Biochemist: Which surface does this minibinder cover on its target, a bacterial ChsH2 C-terminal OB-fold domain-containing protein?

The target sequence is MSQVPVAEGLFTWPSDDPALLAGRGSDGSLVFPFREHRLIGGVRERLEQVELPRRGTLWTFTTQLFRPTSPPYAGDDTPETFQGFTVGYVELPGALRVEARLTEPDPAKLQIGQEMELRIVPLGKDKDGNQTMIYAFAPVDREASA

The 76-residue starting binder is QFYYPGLFLQYYAANMLKYIIKKAKKEGDKEMYKEAKKLLKRLEKSMEEFVKNGKLNDDDLKEIARFEQEFVKKYR

In silico complex, binder last:
């Protein structure tokens, strides 16, 4: 069994310090996820692949305390086995906001504006039994009393 | 796999507000019910604008997050 990214080109992999991958246009604007081209006014522009900052701030979030019944939710659980999760926008400095799962599932422990950092976490398994990995964001923990 | 920014969060927020509406009605919590319905209506409007124009409503999304925290603290 090995670990594989859920899709190529989302983040640097393998890496001891993974980073999300974005495309930068000639005007300096960014697009996430990275794609090789974009259309601006009907004109194809090739994008430069760049790494995004690994830390940002929690811009907003929402939670799911019960199993969603409609797309885009595609978990392989049941209403009885469902565990709640959180999704957030994390604002990466000088870049853009990224939508991701948050590793803290308890919305009462989240604070808009708190520092967040990128994690690469298990998602599920592919058809060959490999562990798929995806990006998420985690609160930056303090080790001393706050 | 679906990776478009901004659409999943709003969708999950709408689902959570619908759940809060049902729970508040069952509990007779008139203020929670009224606020959740107001926020859902605003969010659904923002979602229509996002699909059309790509614009997020920053204040609505943050207000909804805080409201969800309020709900969880009261009813968990």
């Amino acid at each position: 069994m090995s670990q594989v990214p859920v899709a190529e080109g989302l983040f640097t992999w393998p890496s001891d310090d993974p980073a999300l991958l974005a495309g930068r246009g000639s005007d300096g604007s960014l697009v996430f996820p990275f794609r090789e081209h974009r259309l601006i006014g009907g004109v194809r522009e090739r994008l430069e692949q760049v790494e995004l900052p690994r830390r940002g701030t929690l811009w907003t979030f929402t939670t799911q305390l019960f199993r969603p019944t409609s797309p885009p939710y595609a978990g392989d659980d049941t209403p009885e086995t469902f565990q709640g999760f959180t999704v957030g926008y994390v604002e990466l400095p000088g870049a853009l906001r990224v939508e991701a799962r948050l590793t803290e599932p308890d919305p009462a422990k989240l604070q808009i504006g708190q520092e967040m950092e990128l994690r690469i976490v298990p998602l599920g398994k592919d058809k060959d039994g490999n562990q798929t990995m995806i990006y998420a964001f985690a609160p930056v923990d303090r080790e001393a009393s706050a | 796999q679906f990776y478009y920014p901004g659409l999943f969060l709003q969708y999950y927020a709408a689902n959570m507000l619908k759940y809060i509406i049902k729970k508040a009605k069952k509990e007779g919590d008139k203020e929670m019910y009224k606020e959740a319905k107001k926020l859902l209506k605003r969010l659904e409007k923002s979602m229509e604008e996002f699909v059309k124009n790509g614009k997020l409503n920053d204040d609505d999304l943050k207000e909804i997050a805080r409201f969800e925290q309020e709900f969880v603290k009261k009813y968990r």

Structural biologist: It covers a patch of strands and neighbouring loops. Binder helix 1 lies across target Thr62, Val87 and Tyr89, while helix 3 runs from target Trp59 and Phe61 to Pro107. Every structure and binding effect we discuss is computed rather than measured.

Biochemist: What happens when the binder takes p.Ala65Leu and p.Glu68Gly?

Structural biologist: Predicted affinity is far lower than at the start. In helix 3, Leu65 extends from target Phe61 to Thr60 and Thr62, while Gly68 loses glutamate's hydrogen bonds to target Thr62 and the Thr63 backbone. Crowding, lost bonds or glycine's flexibility could each contribute.

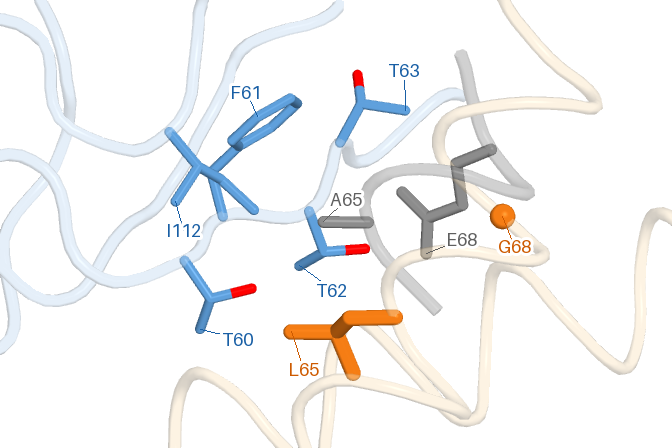
Swaps p.Ala65Leu and p.Glu68Gly, with old side chains gray, new ones orange, and target residues including Phe61, Thr62 and Thr63 blue. Here and below, any dashes link polar atoms that lie close in one sampled model; the discussion ignores those that don't recur across predictions.

Biochemist: What about p.Tyr11His with p.Ala13Val?

Structural biologist: That candidate ranks about level with the start. In helix 1, His11 loses tyrosine's hydrogen bond to target Ser70, and Val13 touches target Thr62 as alanine does. The bond seems dispensable.

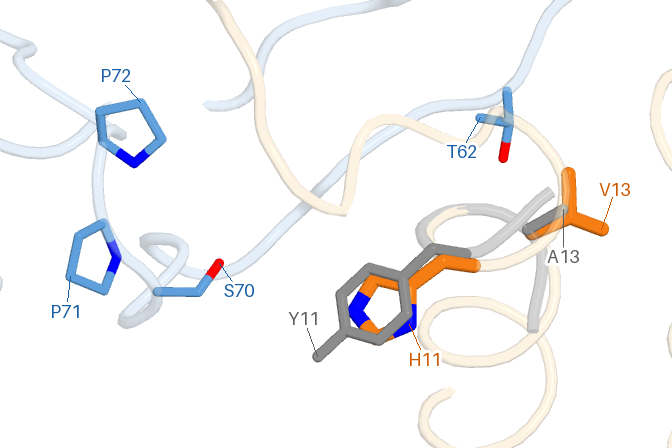
Swaps p.Tyr11His and p.Ala13Val near target Thr62 and Ser70.

Biochemist: And p.Ala13Tyr alone?

Structural biologist: It is predicted to weaken binding greatly. Tyrosine adds hydrogen bonds to target Thr60 and the Phe61 backbone, but binder Leu9 loses contact with both, and binder Leu61 no longer nestles against Thr60. The ring probably displaces its neighbours where alanine or valine fits.

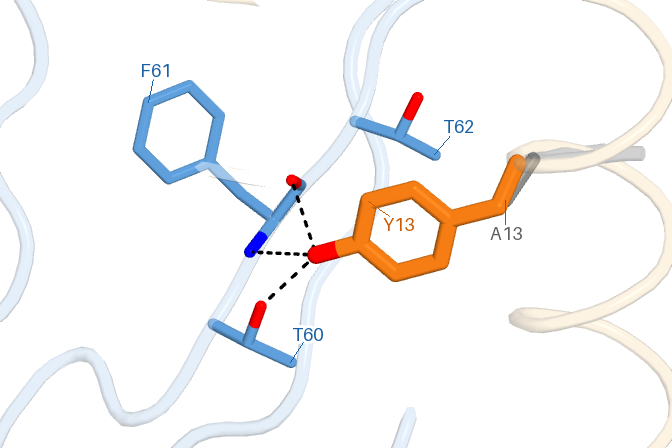
Swap p.Ala13Tyr beside target Thr60, Phe61 and Thr62.

Biochemist: How does p.Tyr3Asp fare?

Structural biologist: Predicted affinity is essentially unchanged. This loop residue trades nonpolar contacts with target Val6 and Leu10 for a salt bridge to target Arg35, perhaps an even exchange.

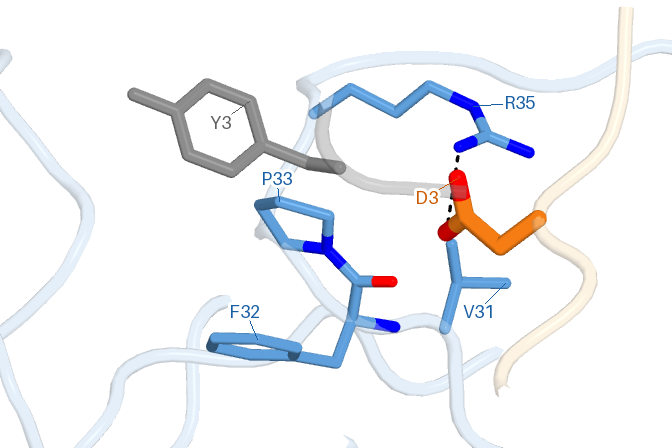
Swap p.Tyr3Asp near target Phe32 and Arg35, with the old binder overlaid on the new pose.

Biochemist: What does p.Lys62Arg do?

Structural biologist: It is predicted to improve binding, and this candidate becomes the running best. In helix 3, arginine keeps lysine's contacts with target Trp59 and Ile112 and adds a hydrogen bond to the Trp59 backbone. Its longer reach and extra donors may explain the gain, although binder Tyr12 loses a backbone hydrogen bond to target Gln64.

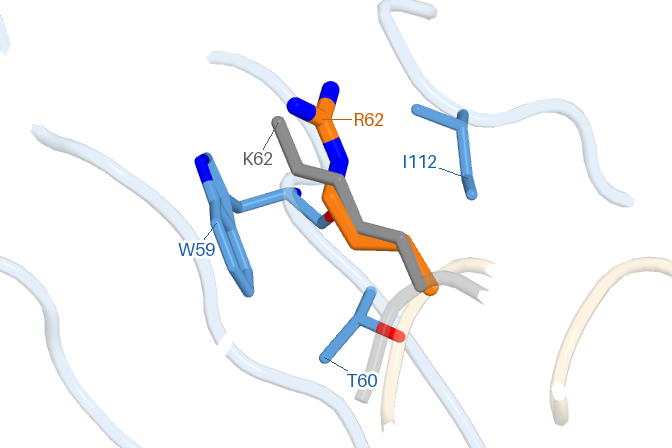
Swap p.Lys62Arg with target Trp59 and Ile112.

Biochemist: With Arg62 carried forward, what about p.Leu56Ile?

Structural biologist: It ranks about the same as the running best. Either side chain rests against target Tyr89 from a binder loop, so the branching seems unimportant.

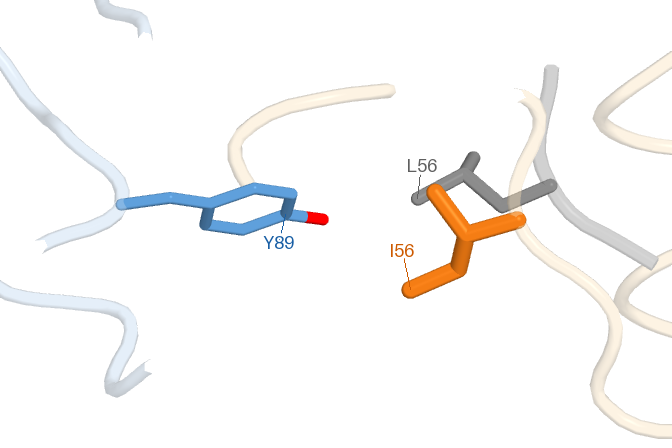
Swap p.Leu56Ile beside target Tyr89.

Biochemist: And p.Leu9Gln with p.Arg62Tyr?

Structural biologist: The pair is predicted to impair binding severely. Leu9, in helix 1, normally sits among target Thr60, Thr62, Val87, Gly88 and Tyr89. A polar amide may suit that largely nonpolar patch poorly, but this binder cannot be placed reliably, so there are no new contacts to judge either swap by.

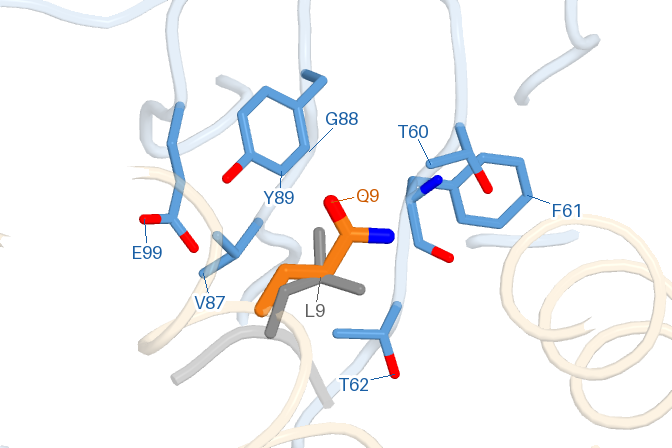
Swap p.Leu9Gln with target Thr62, Val87 and Tyr89.

Biochemist: What comes of p.Leu56Met with p.Arg62Phe?

Structural biologist: This candidate ranks far worse. Met56 loses leucine's hold on target Tyr89. Phe62 still meets target Trp59 and Ile112, and adds Thr60, but its ring cannot supply arginine's hydrogen bond. Either loss might be responsible.

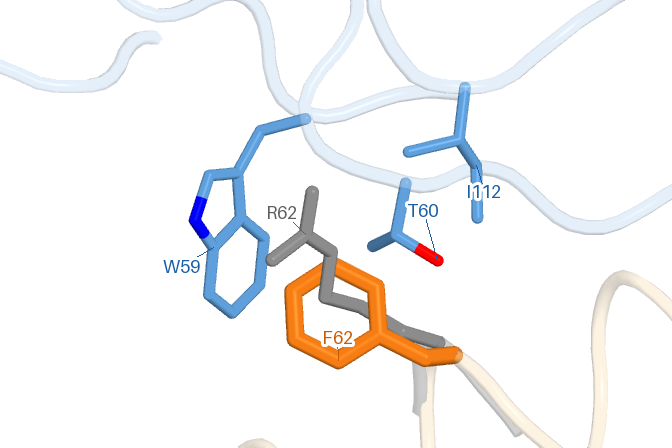
Swap p.Arg62Phe with target Trp59, Thr60 and Ile112.

Biochemist: How does p.Ala13Tyr behave with Arg62 present?

Structural biologist: Predicted affinity is again much lower. Tyrosine makes the same hydrogen bonds, but the binder shifts, and its Leu9 and Leu61 lose packing against target Thr62 and Thr60, respectively. That supports the idea that space here is limited.

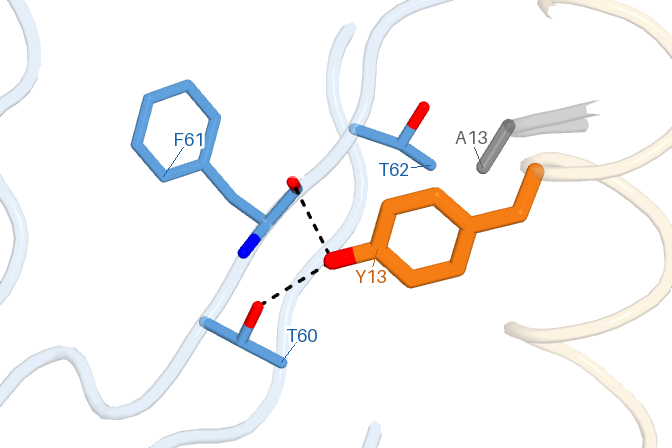
Swap p.Ala13Tyr alongside target Thr60, Phe61 and Thr62.

Biochemist: What about p.Leu61Ser with p.Ala65Gln?

Structural biologist: Together they are predicted to weaken binding sharply. In helix 3, Ser61 keeps the backbone hydrogen bond to target Thr60 but loses leucine's contact with target Tyr89. Gln65 reaches beyond target Phe61 to Ile112. Lost nonpolar contact and added bulk are both plausible causes.

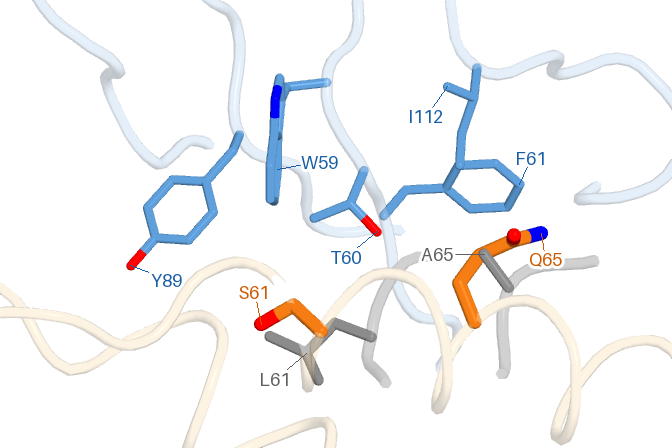
Swaps p.Leu61Ser and p.Ala65Gln near target Thr60, Phe61 and Tyr89.

Biochemist: And p.Pro5Glu?

Structural biologist: The ranking hardly moves. Proline in this binder loop leans on target Glu99, whereas glutamate only grazes it, suggesting that contact matters little.

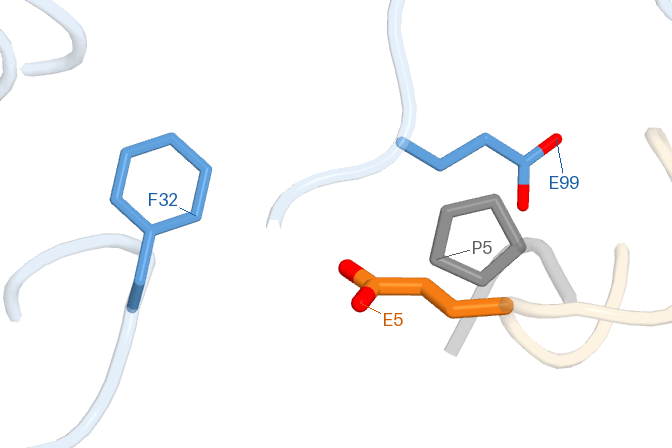
Swap p.Pro5Glu near target Phe32 and Glu99.

Biochemist: How do p.Leu9Arg and p.Met16Tyr fare together?

Structural biologist: They rank far worse. Leu9 normally covers the patch around target Val87, and Met16, further along helix 1, meets target Thr63 and Leu65. With both swapped, no dependable binding arrangement emerges. Burying a charge at position 9 is probably costly, though Tyr16 may contribute.

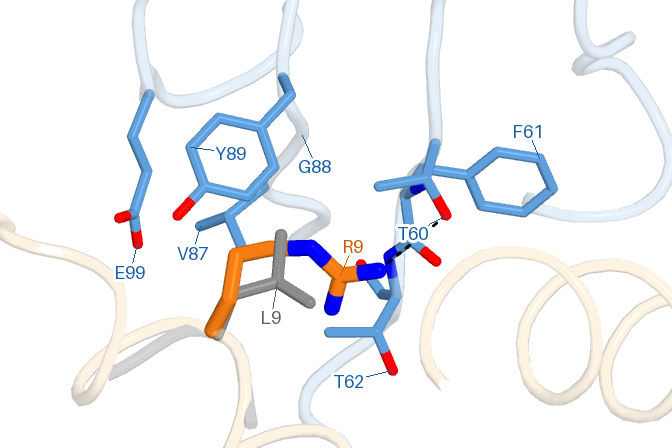
Swap p.Leu9Arg with target Val87, Tyr89 and Glu99.

Biochemist: What does p.Phe8Leu do?

Structural biologist: It leaves predicted affinity about where it is. In the running best, Phe8 of helix 1 only brushes target Glu99. Leucine contacts target Pro72 and Glu99, with a backbone hydrogen bond to the latter, yet those additions bring no evident benefit.

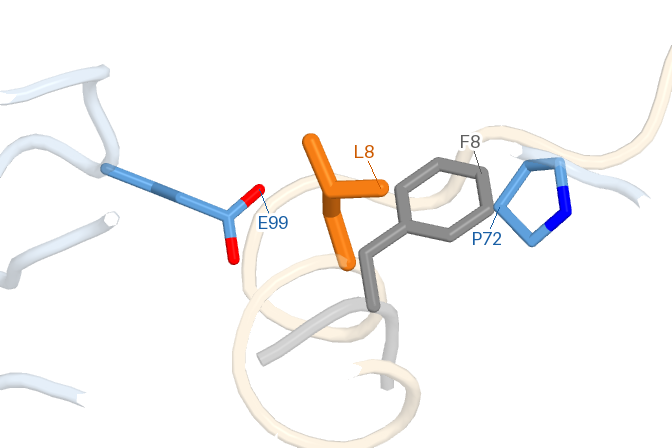
Swap p.Phe8Leu beside target Pro72 and Glu99.

Biochemist: And p.Gln1Ser with p.Phe8Arg?

Structural biologist: This candidate is predicted to strengthen binding and becomes the running best. Arg8 lies against target Pro72 and forms a salt bridge with target Glu99, which neither phenylalanine nor leucine can do. Binder position 1 has no lasting contact before or after, so charge pairing is the likelier explanation, though no candidate isolates it.

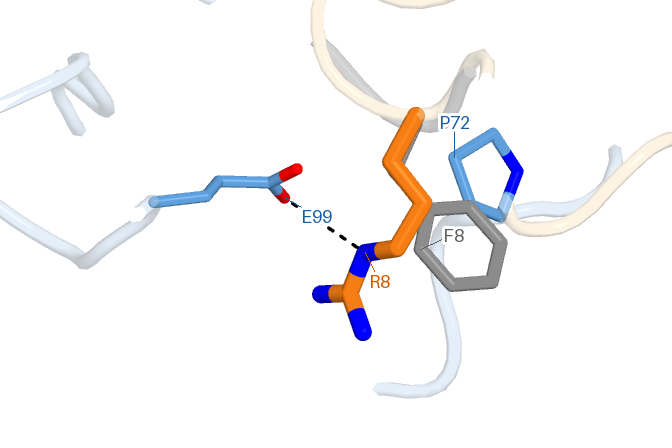
Swap p.Phe8Arg beside target Pro72 and Glu99.

Biochemist: Keeping Ser1, Arg8 and Arg62, what about p.Gly6Lys with p.Gln69Ile?

Structural biologist: Predicted affinity stays about level. Lys6 skims target Tyr89 from a loop where glycine has no stable contact. In helix 3, Ile69 gives up glutamine's hydrogen bonds to the target Pro107 and Leu110 backbones, but touches target Phe61 and Pro107, which may compensate.

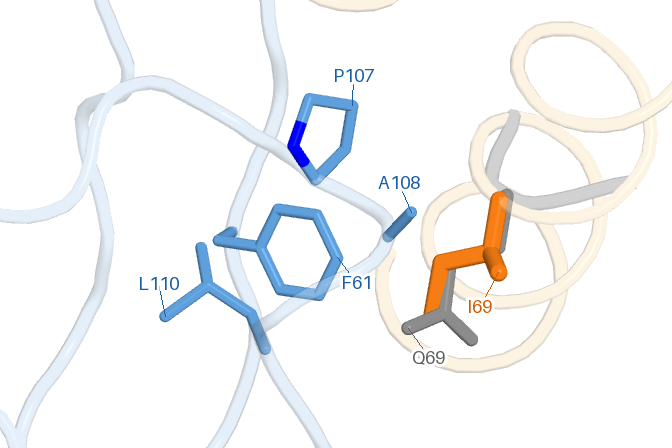
Swap p.Gln69Ile with target Phe61, Pro107 and Leu110.

Biochemist: How does p.Tyr3Glu compare?

Structural biologist: It ranks roughly equal to the running best. Tyrosine now rests on target Pro71 and Pro72, while glutamate finds no consistent partner. Again, this position seems to contribute little.

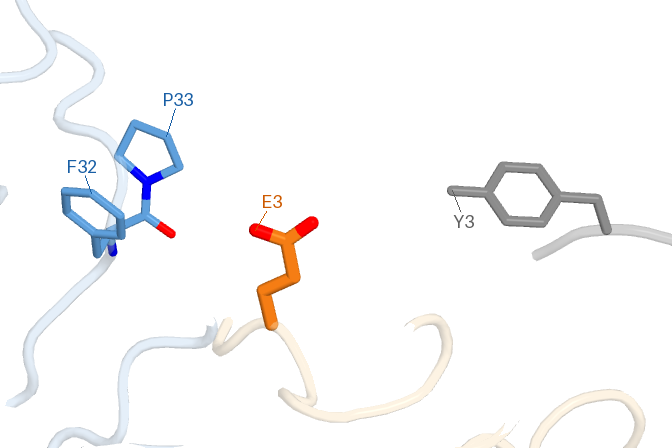
Swap p.Tyr3Glu near target Phe32 and Pro33, with the old binder overlaid on the new pose.

Biochemist: What happens with p.Gln69Ile and p.Phe71Tyr?

Structural biologist: Predicted affinity is lower. Tyr71 in helix 3 meets target Leu65 more fully than phenylalanine, but Ile69 loses glutamine's hydrogen bonds and touches only target Phe61. Binder Lys73 also leaves target Ala108. Since Ile69 is tolerated alongside Lys6, the cost may come from Tyr71 or the combination.

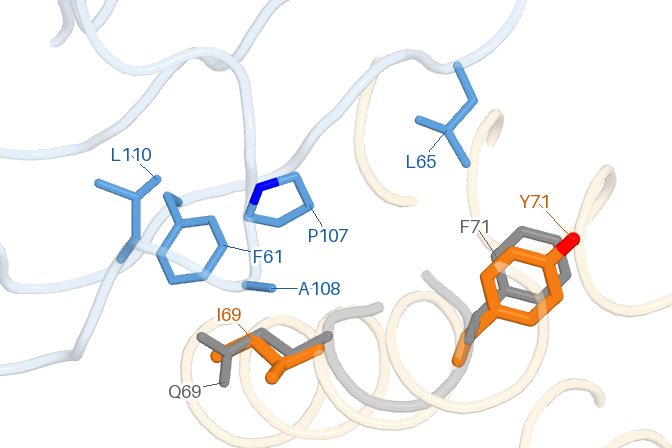
Swaps p.Gln69Ile and p.Phe71Tyr near target Phe61, Leu65 and Pro107.

Biochemist: And p.Tyr12Thr?

Structural biologist: It is predicted to impair binding. From helix 1, tyrosine spans target Gln64, Pro72, Tyr73, Phe85 and Val87. Threonine reaches only target Thr62 and Gln64, probably leaving that broad, partly aromatic surface underfilled.

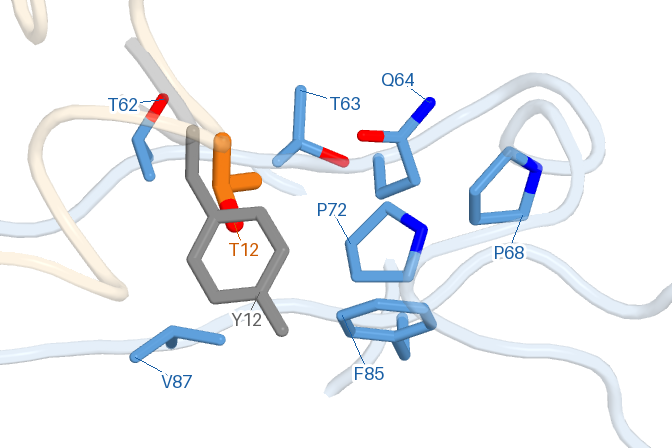
Swap p.Tyr12Thr with target Gln64, Pro72, Phe85 and Val87.

Biochemist: What about p.Arg42Glu with p.Asp58Ile?

Structural biologist: The ranking is much the same, so neither swap is kept. Position 42, in helix 2, makes no sustained target contact either way. In helix 3, Ile58 stays against target Trp59 and exchanges aspartate's salt bridge with target Arg97 for contact with Tyr89, possibly offsetting the loss.

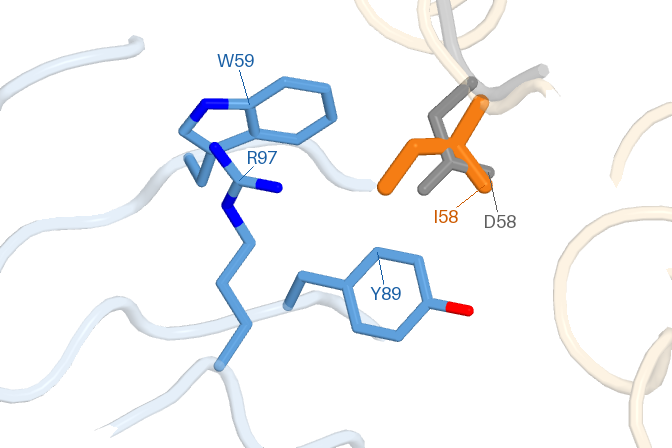
Swap p.Asp58Ile with target Trp59, Tyr89 and Arg97.

Biochemist: Which design is best overall?

Structural biologist: The one carrying p.Gln1Ser, p.Phe8Arg and p.Lys62Arg. It ranks better than the start, and its interface is predicted with confidence.

Its sequence is SFYYPGLRLQYYAANMLKYIIKKAKKEGDKEMYKEAKKLLKRLEKSMEEFVKNGKLNDDDLREIARFEQEFVKKYR

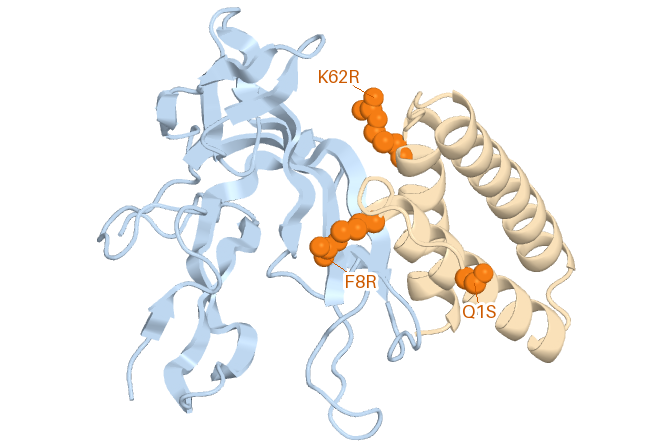
The final complex, with the target pale blue, the binder pale orange, and side chains that differ from the start as orange spheres.

Biochemist: What does this target want from a binder?

Structural biologist: The predictions favor a nonpolar centre bordered by polar contacts. On binder helix 1, that means leucine at 9 against target Val87 and Tyr89, a large aromatic at 12 reaching target Phe85, and probably arginine at 8 beside target Glu99.

On helix 3, they favor arginine at 62 against target Trp59 and Ile112. That is the only improvement from a single swap, although its added hydrogen bond is absent from the final model. They also support keeping binder Leu61 against target Tyr89, a small residue at 65 over target Phe61, and binder Glu68 bonded to target Thr62 and Thr63, though that evidence comes from paired swaps. Binder positions 3, 5, 11 and 58 look more tolerant.

The predictions argue against a bulky ring at 13 and, less directly, against polar or charged residues at 9 and aromatics at 62. Extra hydrogen bonds appear to be a poor trade when they disturb the packing of the binder's central leucines.